The target is the electron transfer flavoprotein alpha subunit C-terminal domain-containing protein from Streptomyces.

Target sequence: MWTDSHLRSGAETRIMRCGLEGIDDYESLDRAEIVIAVGRGVAPTDYGELEELRALLRAEIAATRAVTDASWLPHSRQVGVTARSISPRLYVATGVSGSPLHMVGVGRADSILAVNTEREAQMFRHSDVGIVGDWRAVFPLLCMEVRRHLGLPMPVSEPS

Starting minibinder sequence: MTILLILNTGGEEVSFDAEDDDEKYEEIMKKFFGDDYEEVKKKTGSENPFALFISVFLYINFKK

This is the structural model for those sequences.
């Protein structure tokens, strides 16, 4: 039933996606050099923990269908065969299973990094680089190295 | 923390523990990252294999 999902913020056009390409806010996603994709492996209560890496990389957030069907993120962020295709320089798959239908939307990425707790996740088979681990443990380490690369101060132990 | 690293080259998957086998780590990093690996390794001093791995990966993705 379509009607059960279009009540929240009065954006019926943001929810209805067939043939309405020009009204979604995914132009920023289409032009993004760096994308952090969020799958079902990332609980929405933890989304705030994505923000440091997102800001450091100036990344756009993308979502799998499982995430957007659950209304955890807007459908305008969905990537896959029935949604948006993207071609970023770097695609960071976070808690993403890597279903073929999702990966069709990412096949033009220059480099794919996957972070997933499941050693056997299909996402690793589609990734140039994979890290088997909890993304909440991995992302702070990524942030440290990104800050070092950019010449930024380290966030840990800052006196306040 | 034990972190398993995975590299995928032409449909062949290579997995390795960055902290377990120095010779295998070195071989894989040179194969996948070439001269960029050597440059970053020299610059950072390579004390933490995971940190070095991430630094090289980021260097390649950000140098353009």
């Amino acid at each position: 039933m379509w009607t059960d999902s279009h009540l929240r913020s009065g954006a019926e056009t943001r929810i209805m996606r067939c043939g309405l390409e020009g009204i979604d806010d995914y132009e920023s996603l289409d032009r993004a050099e760096i994308v952090i994709a969020v799958g079902r492996g990332v609980a929405p209560t933890d989304y705030g923990e994505l923000e440091e890496l997102r800001a450091l990389l100036r990344a756009e957030i993308a979502a799998t269908r499982a995430v957007t069907d659950a209304s955890w993120l807007p459908h305008s962020r969905q990537v896959g065969v029935t949604a948006r295709s993207i071609s970023p320089r770097l695609y960071v798959a976070t808690g993403v299973s890597g279903s073929p239908l999702h990966m069709v939307g990412v096949g033009r990425a220059d480099s794919i990094l996957a972070v997933n707790t499941e050693r056997e996740a299909q996402m690793f088979r589609h990734s140039d680089v994979g890290i088997v681990g909890d993304w909440r443990a991995v992302f702070p380490l990524l942030c440290m190295e990104v800050r070092r690369h950019l010449g930024l101060p380290m966030p840990v132990s800052e006196p306040s | 923390m034990t972190i398993l690293l995975i590299l995928n080259t032409g449909g062949e998957e290579v997995s390795f523990d960055a902290e377990d086998d120095d010779e295998k780590y070195e071989e894989i990093m040179k194969k996948f990252f070439g001269d960029d690996y050597e440059e970053v390794k020299k610059k950072t001093g390579s004390e933490n294999p995971f940190a070095l791995f991430i630094s090289v990966f980021l260097y390649i993705n950000f140098k353009k």

Every structure and effect described here came from computational prediction, not from measurement.

## Variant 1

Together, L7M, Y59W, N61D and F62Q rendered the binder far less potent in predicted binding. In the starting design, strand residue L7 lay against target V129, while on the binder's third helix Y59 grazed target H149, N61's backbone hydrogen-bonded to R89, and F62 covered I34. The variant could not be placed reliably, though putting polar glutamine against I34 may have contributed.

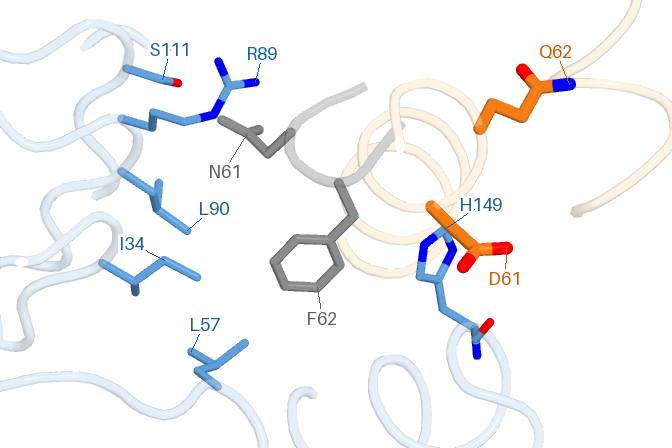
N61D and F62Q laid onto the earlier pose near target I34, R89 and L90, with old side chains gray, new ones orange and target residues blue. In every panel, a dashed line is a polar contact in that particular model; a bond that most other predictions lack is treated as absent in the text.

## Variant 2

Predicted binding strength for L7T was lower than for the running best, still the starting design. No dependable pose emerged. Threonine brought a hydroxyl to where leucine had met target V129, plausibly a poor match for that nonpolar neighbor.

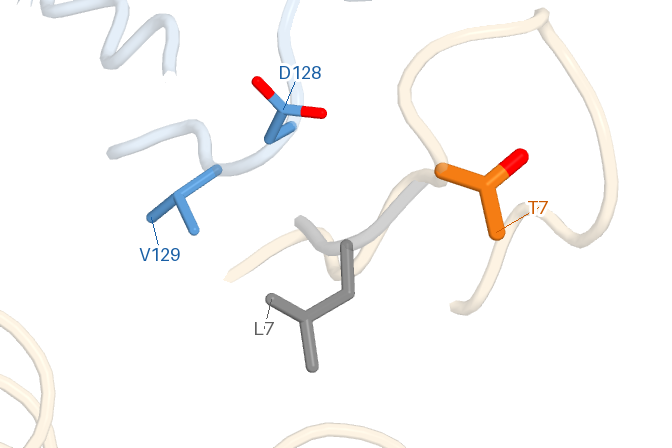
L7T laid onto the earlier pose beside target D128 and V129.

## Variant 3

The L5V, I6L, S55A and Y59F mutations severely compromised predicted affinity. Binder L5 and Y59 had made only glancing contact, but I6 had nestled against target F124 and V132 while pairing backbones with G130. Alanine also could not make S55's hydrogen bond to target E145. The pose became uncertain, leaving the cause open.

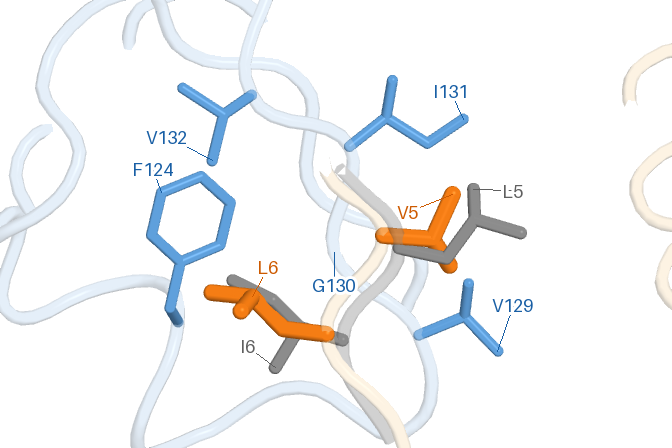
I6L and L5V beside target F124, G130, I131 and V132.

## Variant 4

F53W made the binder much less potent in the model. On the third helix, F53 had rested against target V129. Tryptophan's larger ring may not have fitted there, although no trustworthy pose was available to show it.

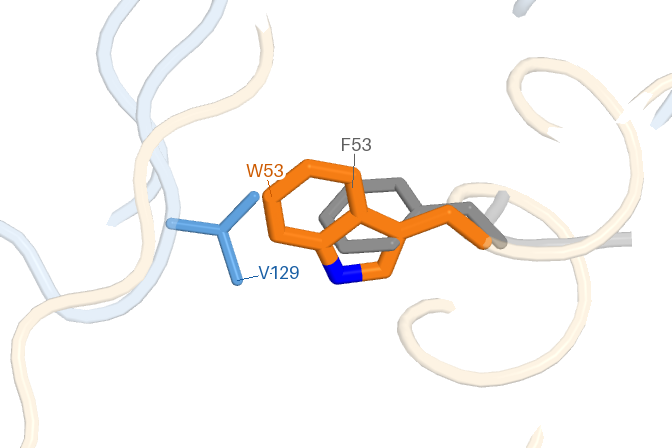
F53W beside target V129.

## Variant 5

Computed binding for the F50Q, S55T, L58A and I60F variant was far weaker than for the running best, with no reliable placement. Binder F50 had covered target I131 and L141, and L58 had met E145 and V146, so glutamine and alanine probably gave up useful nonpolar surface. S55T altered the hydrogen-bond partner of target E145, while I60 had made no lasting contact.

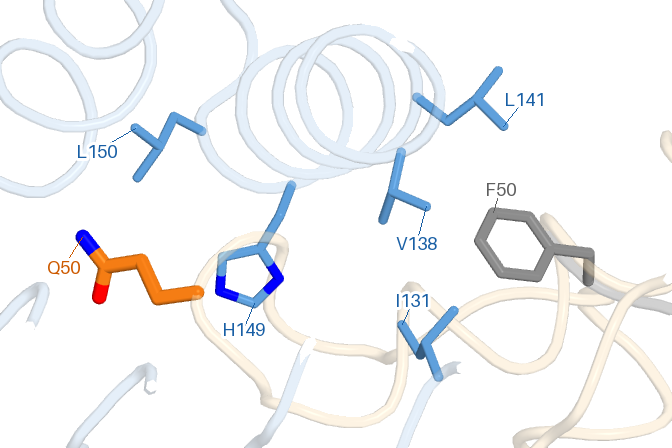
F50Q laid onto the earlier pose near target I131, V138 and L141.

## Variant 6

F50I, F57H, L58F and F62L together cut predicted affinity sharply, again leaving the pose unresolved. All four changed the third helix's binding face. F57 had filled a hydrophobic patch of target L90, L113 and V129, which polar histidine might suit poorly, but its effect was not isolated.

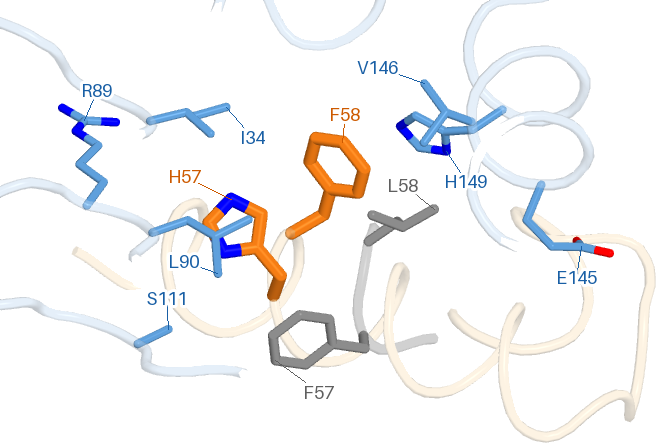
F57H and L58F near target L90, S111, E145 and V146.

## Variant 7

F32K, S46I, F62L and K63F rendered the binder far more potent in predicted binding. Binder positions 32, 46 and 63 had previously lacked steady contact. Now loop residue I46 leaned on target R148, F63 covered H149 and L150, and first-helix K32 brushed D128 and V129. Binder L62 kept the contact with target I34, added L90 and made a backbone hydrogen bond to R89.

The extra nonpolar contact probably helped, though no single mutation could be credited. All four were carried forward in the new running best.

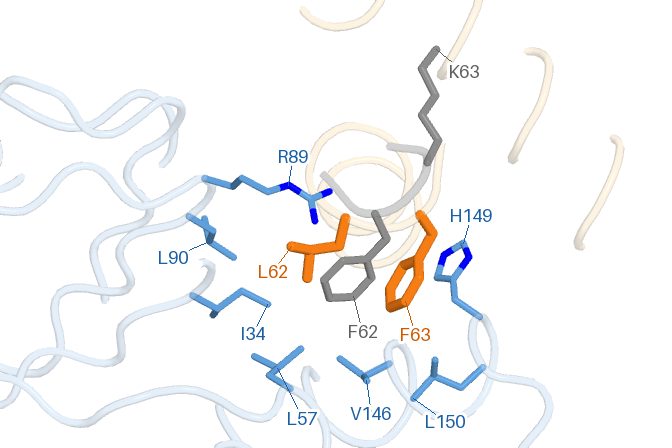
F62L and K63F near target I34, R89, L90, H149 and L150.

## Variant 8

Modelled binding with M1L, E13D, Y59R and L62K fell far below the running best. On the binder's second strand, the shorter aspartate lost E13's salt bridge to target R119. Binder K62 left target I34 and L90, perhaps because a charge suited them poorly, and R59 only skimmed H149, which Y59 had by then rested against. Position 1 stayed clear of the target.

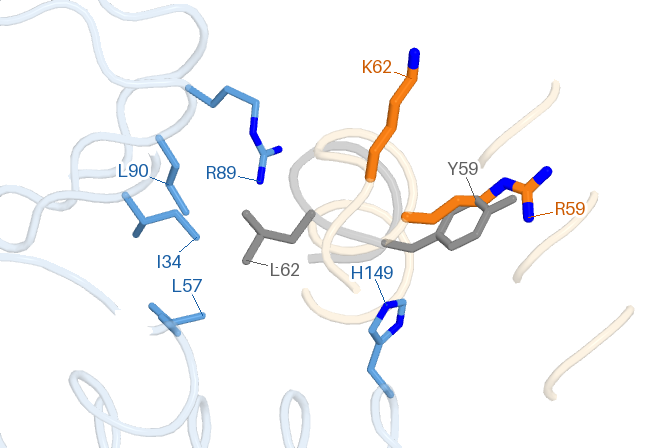
L62K and Y59R near target I34, R89, L90 and H149.

## Variant 9

The I6W, F50L, F53H and L62V mutations compromised predicted affinity. Despite its size, binder W6 lost contact with target R119 and V132, keeping F124 and G130. Binder L50 and H53 both lost target I131, and V62 traded L90 for L57. Thinner hydrophobic coverage was a plausible cause.

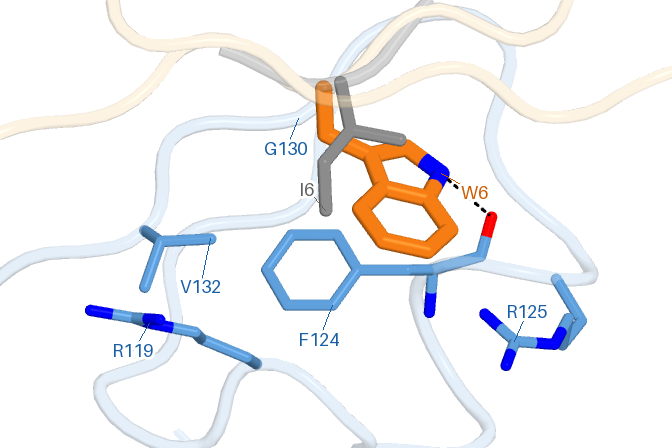
I6W near target R119, F124, G130 and V132.

## Variant 10

L4K, L7I, E19D and F63K left the binder less potent in the prediction. Binder K4 kept its backbone pairing with target V132 but brought a positive charge close to R119, a likely repulsion. Restoring lysine at binder position 63 gave up target H149 and L150. Binder I7 only grazed target D128, and loop position 19 remained outside the interface.

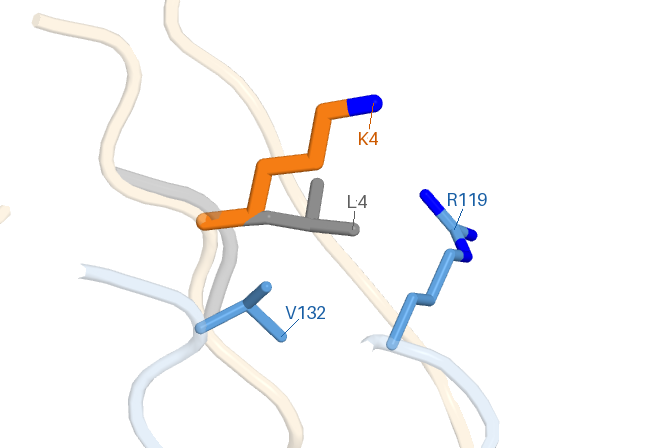
L4K beside target R119 and V132.

## Variant 11

Predicted binding for the L5T, E13Q, Y59F and F63L variant was weaker than for the running best. Neutral Q13 could not form the salt bridge to target R119. Binder L63 reached target H149 but no longer L150, F59's contact with H149 faded, and position 5 stayed marginal. These losses may have added up.

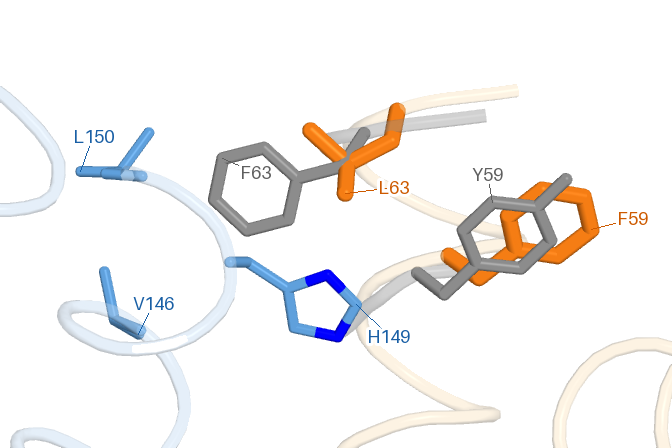
F63L and Y59F near target V146, H149 and L150.

## Variant 12

The L7V mutation boosted predicted affinity and was carried into the running best. Valine only brushed target D128 and V129, where leucine had pressed against V129, and binder I54 replaced F53 against target I131. These contacts did not explain the gain. Valine favors strands, but so do threonine and isoleucine, which had appeared in weaker variants. Being both small and nonpolar may have mattered.

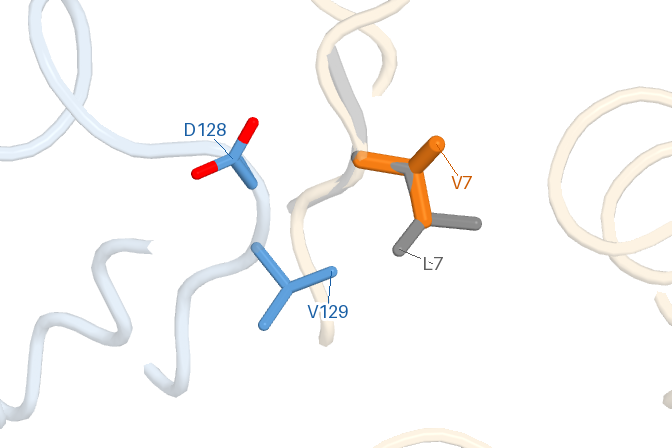
L7V beside target D128 and V129.

## Variant 13

S15E, A51Q, L58V and L62F made the binder much less potent in the model. Binder E15 turned a hydrogen bond with target R119 into a salt bridge, Q51 hydrogen-bonded to E145, V58 added H149, and F62 added L57. Meanwhile, binder N8 lost its hydrogen bonds to the backbone of target F124 and S127. That loss may have outweighed the gains, but the contacts gave no clear explanation.

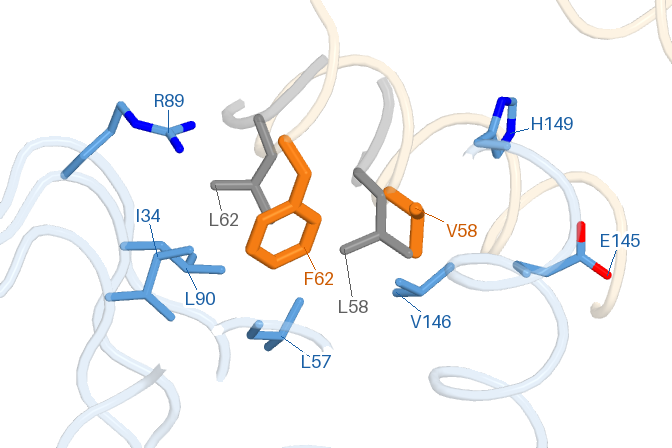
L62F and L58V near target I34, L57, L90, E145 and V146.

## Variant 14

Computed binding with N8K, E13R, F57S and N61T was below the running best. Binder K8 kept its backbone pairing with target D128 but lost asparagine's bonds to F124 and S127. The charge reversal at binder position 13 removed the salt bridge to target R119. Small, polar S57 largely vacated the target's L90, L113 and V129 patch, and T61 lost a hydrogen bond to S111.

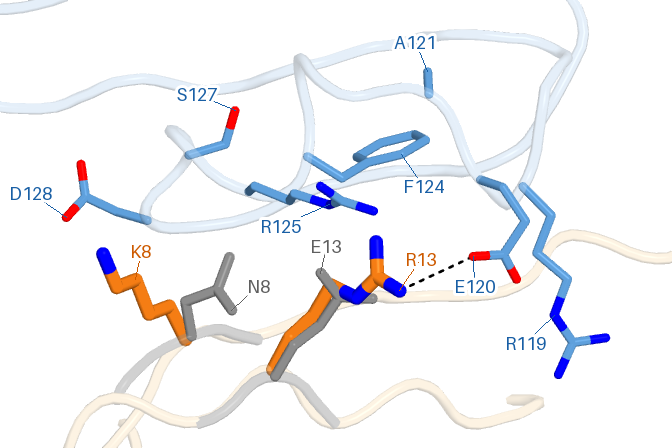
E13R and N8K near target R119, F124, S127 and D128.

## Variant 15

N8Y alone reduced predicted affinity. This binder strand position still paired with target D128 through its backbone, but the hydrogen bonds to the backbone of F124 and S127 disappeared. Asparagine's compact amide seemed to suit this target loop in a way that neither tyrosine nor lysine reproduced.

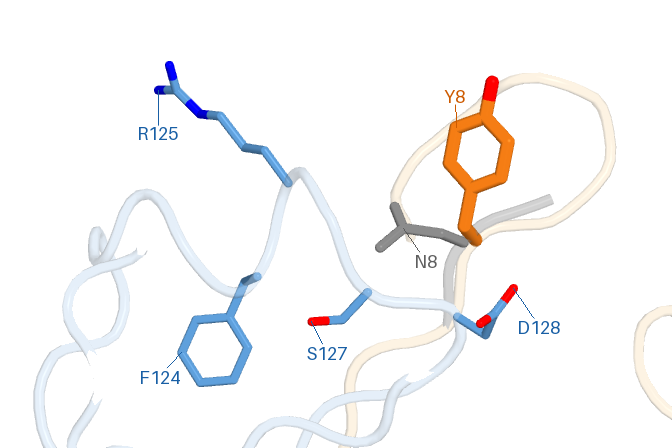
N8Y near target F124, R125, S127 and D128.

## Variant 16

I3Q, F53M, S55A and L62S rendered the binder far less potent in predicted binding. Binder A55 lost serine's hydrogen bonds to target E145 and H149, while S62 abandoned I34 and L90 for H149. Binder Q3 and M53 both settled against target I131, apparently too little to compensate.

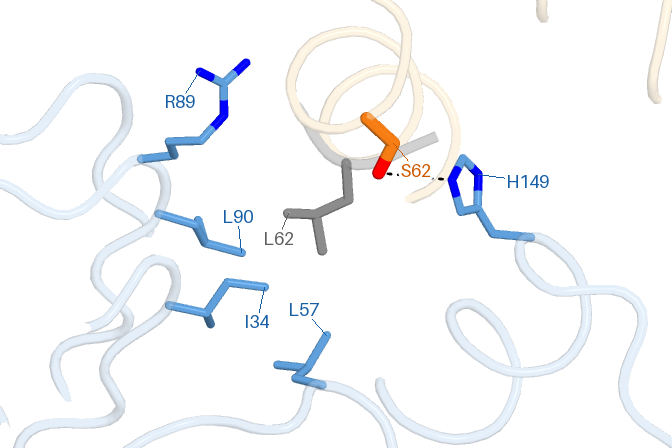
L62S near target I34, L90 and H149.

## Variant 17

Predicted binding for the E13Q, F53Y, F57Y and F63R variant was much weaker than for the running best. The binder's new tyrosines formed hydrogen bonds, Y53 to target G130's backbone and Y57 to S111. However, Q13 swapped the salt bridge to target R119 for a hydrogen bond to F124's backbone, and R63 lost L150 and only skimmed H149. The added polar contacts seemingly could not offset those losses.

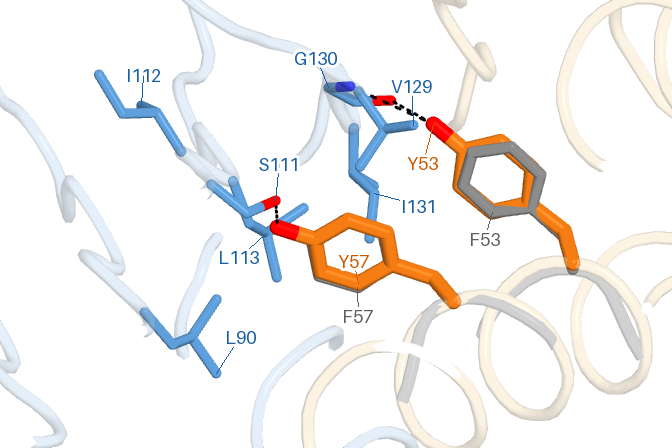
F57Y and F53Y near target L90, S111, V129 and G130.

## Variant 18

The L5M, F33G, L62K and F63Y mutations badly compromised predicted affinity, and no credible pose remained. Binder L5 had been peripheral, but first-helix F33 had touched target V129, and glycine both removed that ring and may have loosened the helix. The other two mutations added charge or polarity where L62 had met target I34 and L90, and F63 had met H149 and L150.

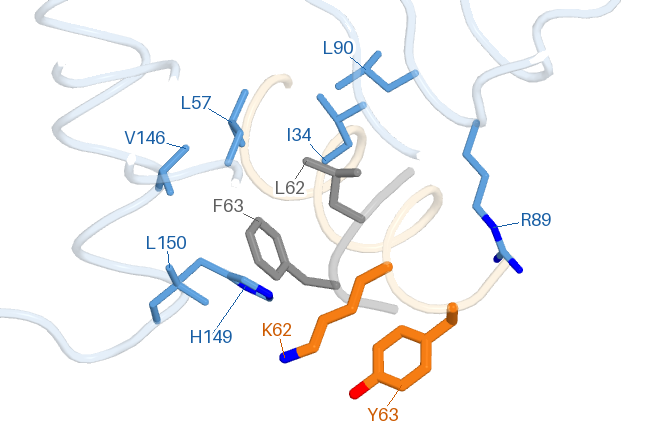
L62K and F63Y near target I34, L90, H149 and L150.

## What the target wants

The best design overall was variant 12, carrying L7V, F32K, S46I, F62L and K63F. It had a confidently modelled interface and far stronger predicted binding than the starting design.

Final sequence: MTILLIVNTGGEEVSFDAEDDDEKYEEIMKKKFGDDYEEVKKKTGIENPFALFISVFLYINLFK

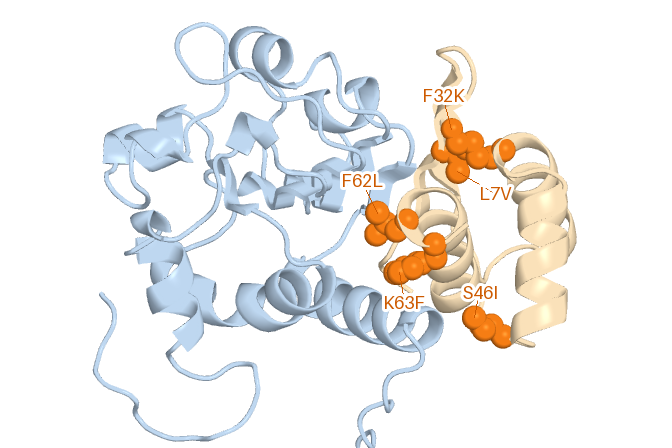
The final complex, with the target pale blue, the binder pale orange and side chains changed from the start as orange spheres.

The predictions favored a binder strand pairing through positions 4, 6 and 8 with target V132, G130 and D128. Single mutations supported small, nonpolar valine at binder position 7, asparagine at 8, and phenylalanine over tryptophan at 53.

The remaining preferences were less certain, resting on contacts and combined mutations. The modelled interface favored binder E13 opposite target R119, I46 against R148, and S55 hydrogen-bonding to E145 and H149. Hydrophobic side chains carried the third helix: binder I54 and L58 along the target helix spanning L141 to V146, F57 against L90, L113 and V129, L62 against I34 and L90, and F63 over H149 and L150.

The predictions argued against positive charge near target R119, polar or charged replacements at binder positions 57, 62 and 63, and trading established contacts for new hydrogen bonds.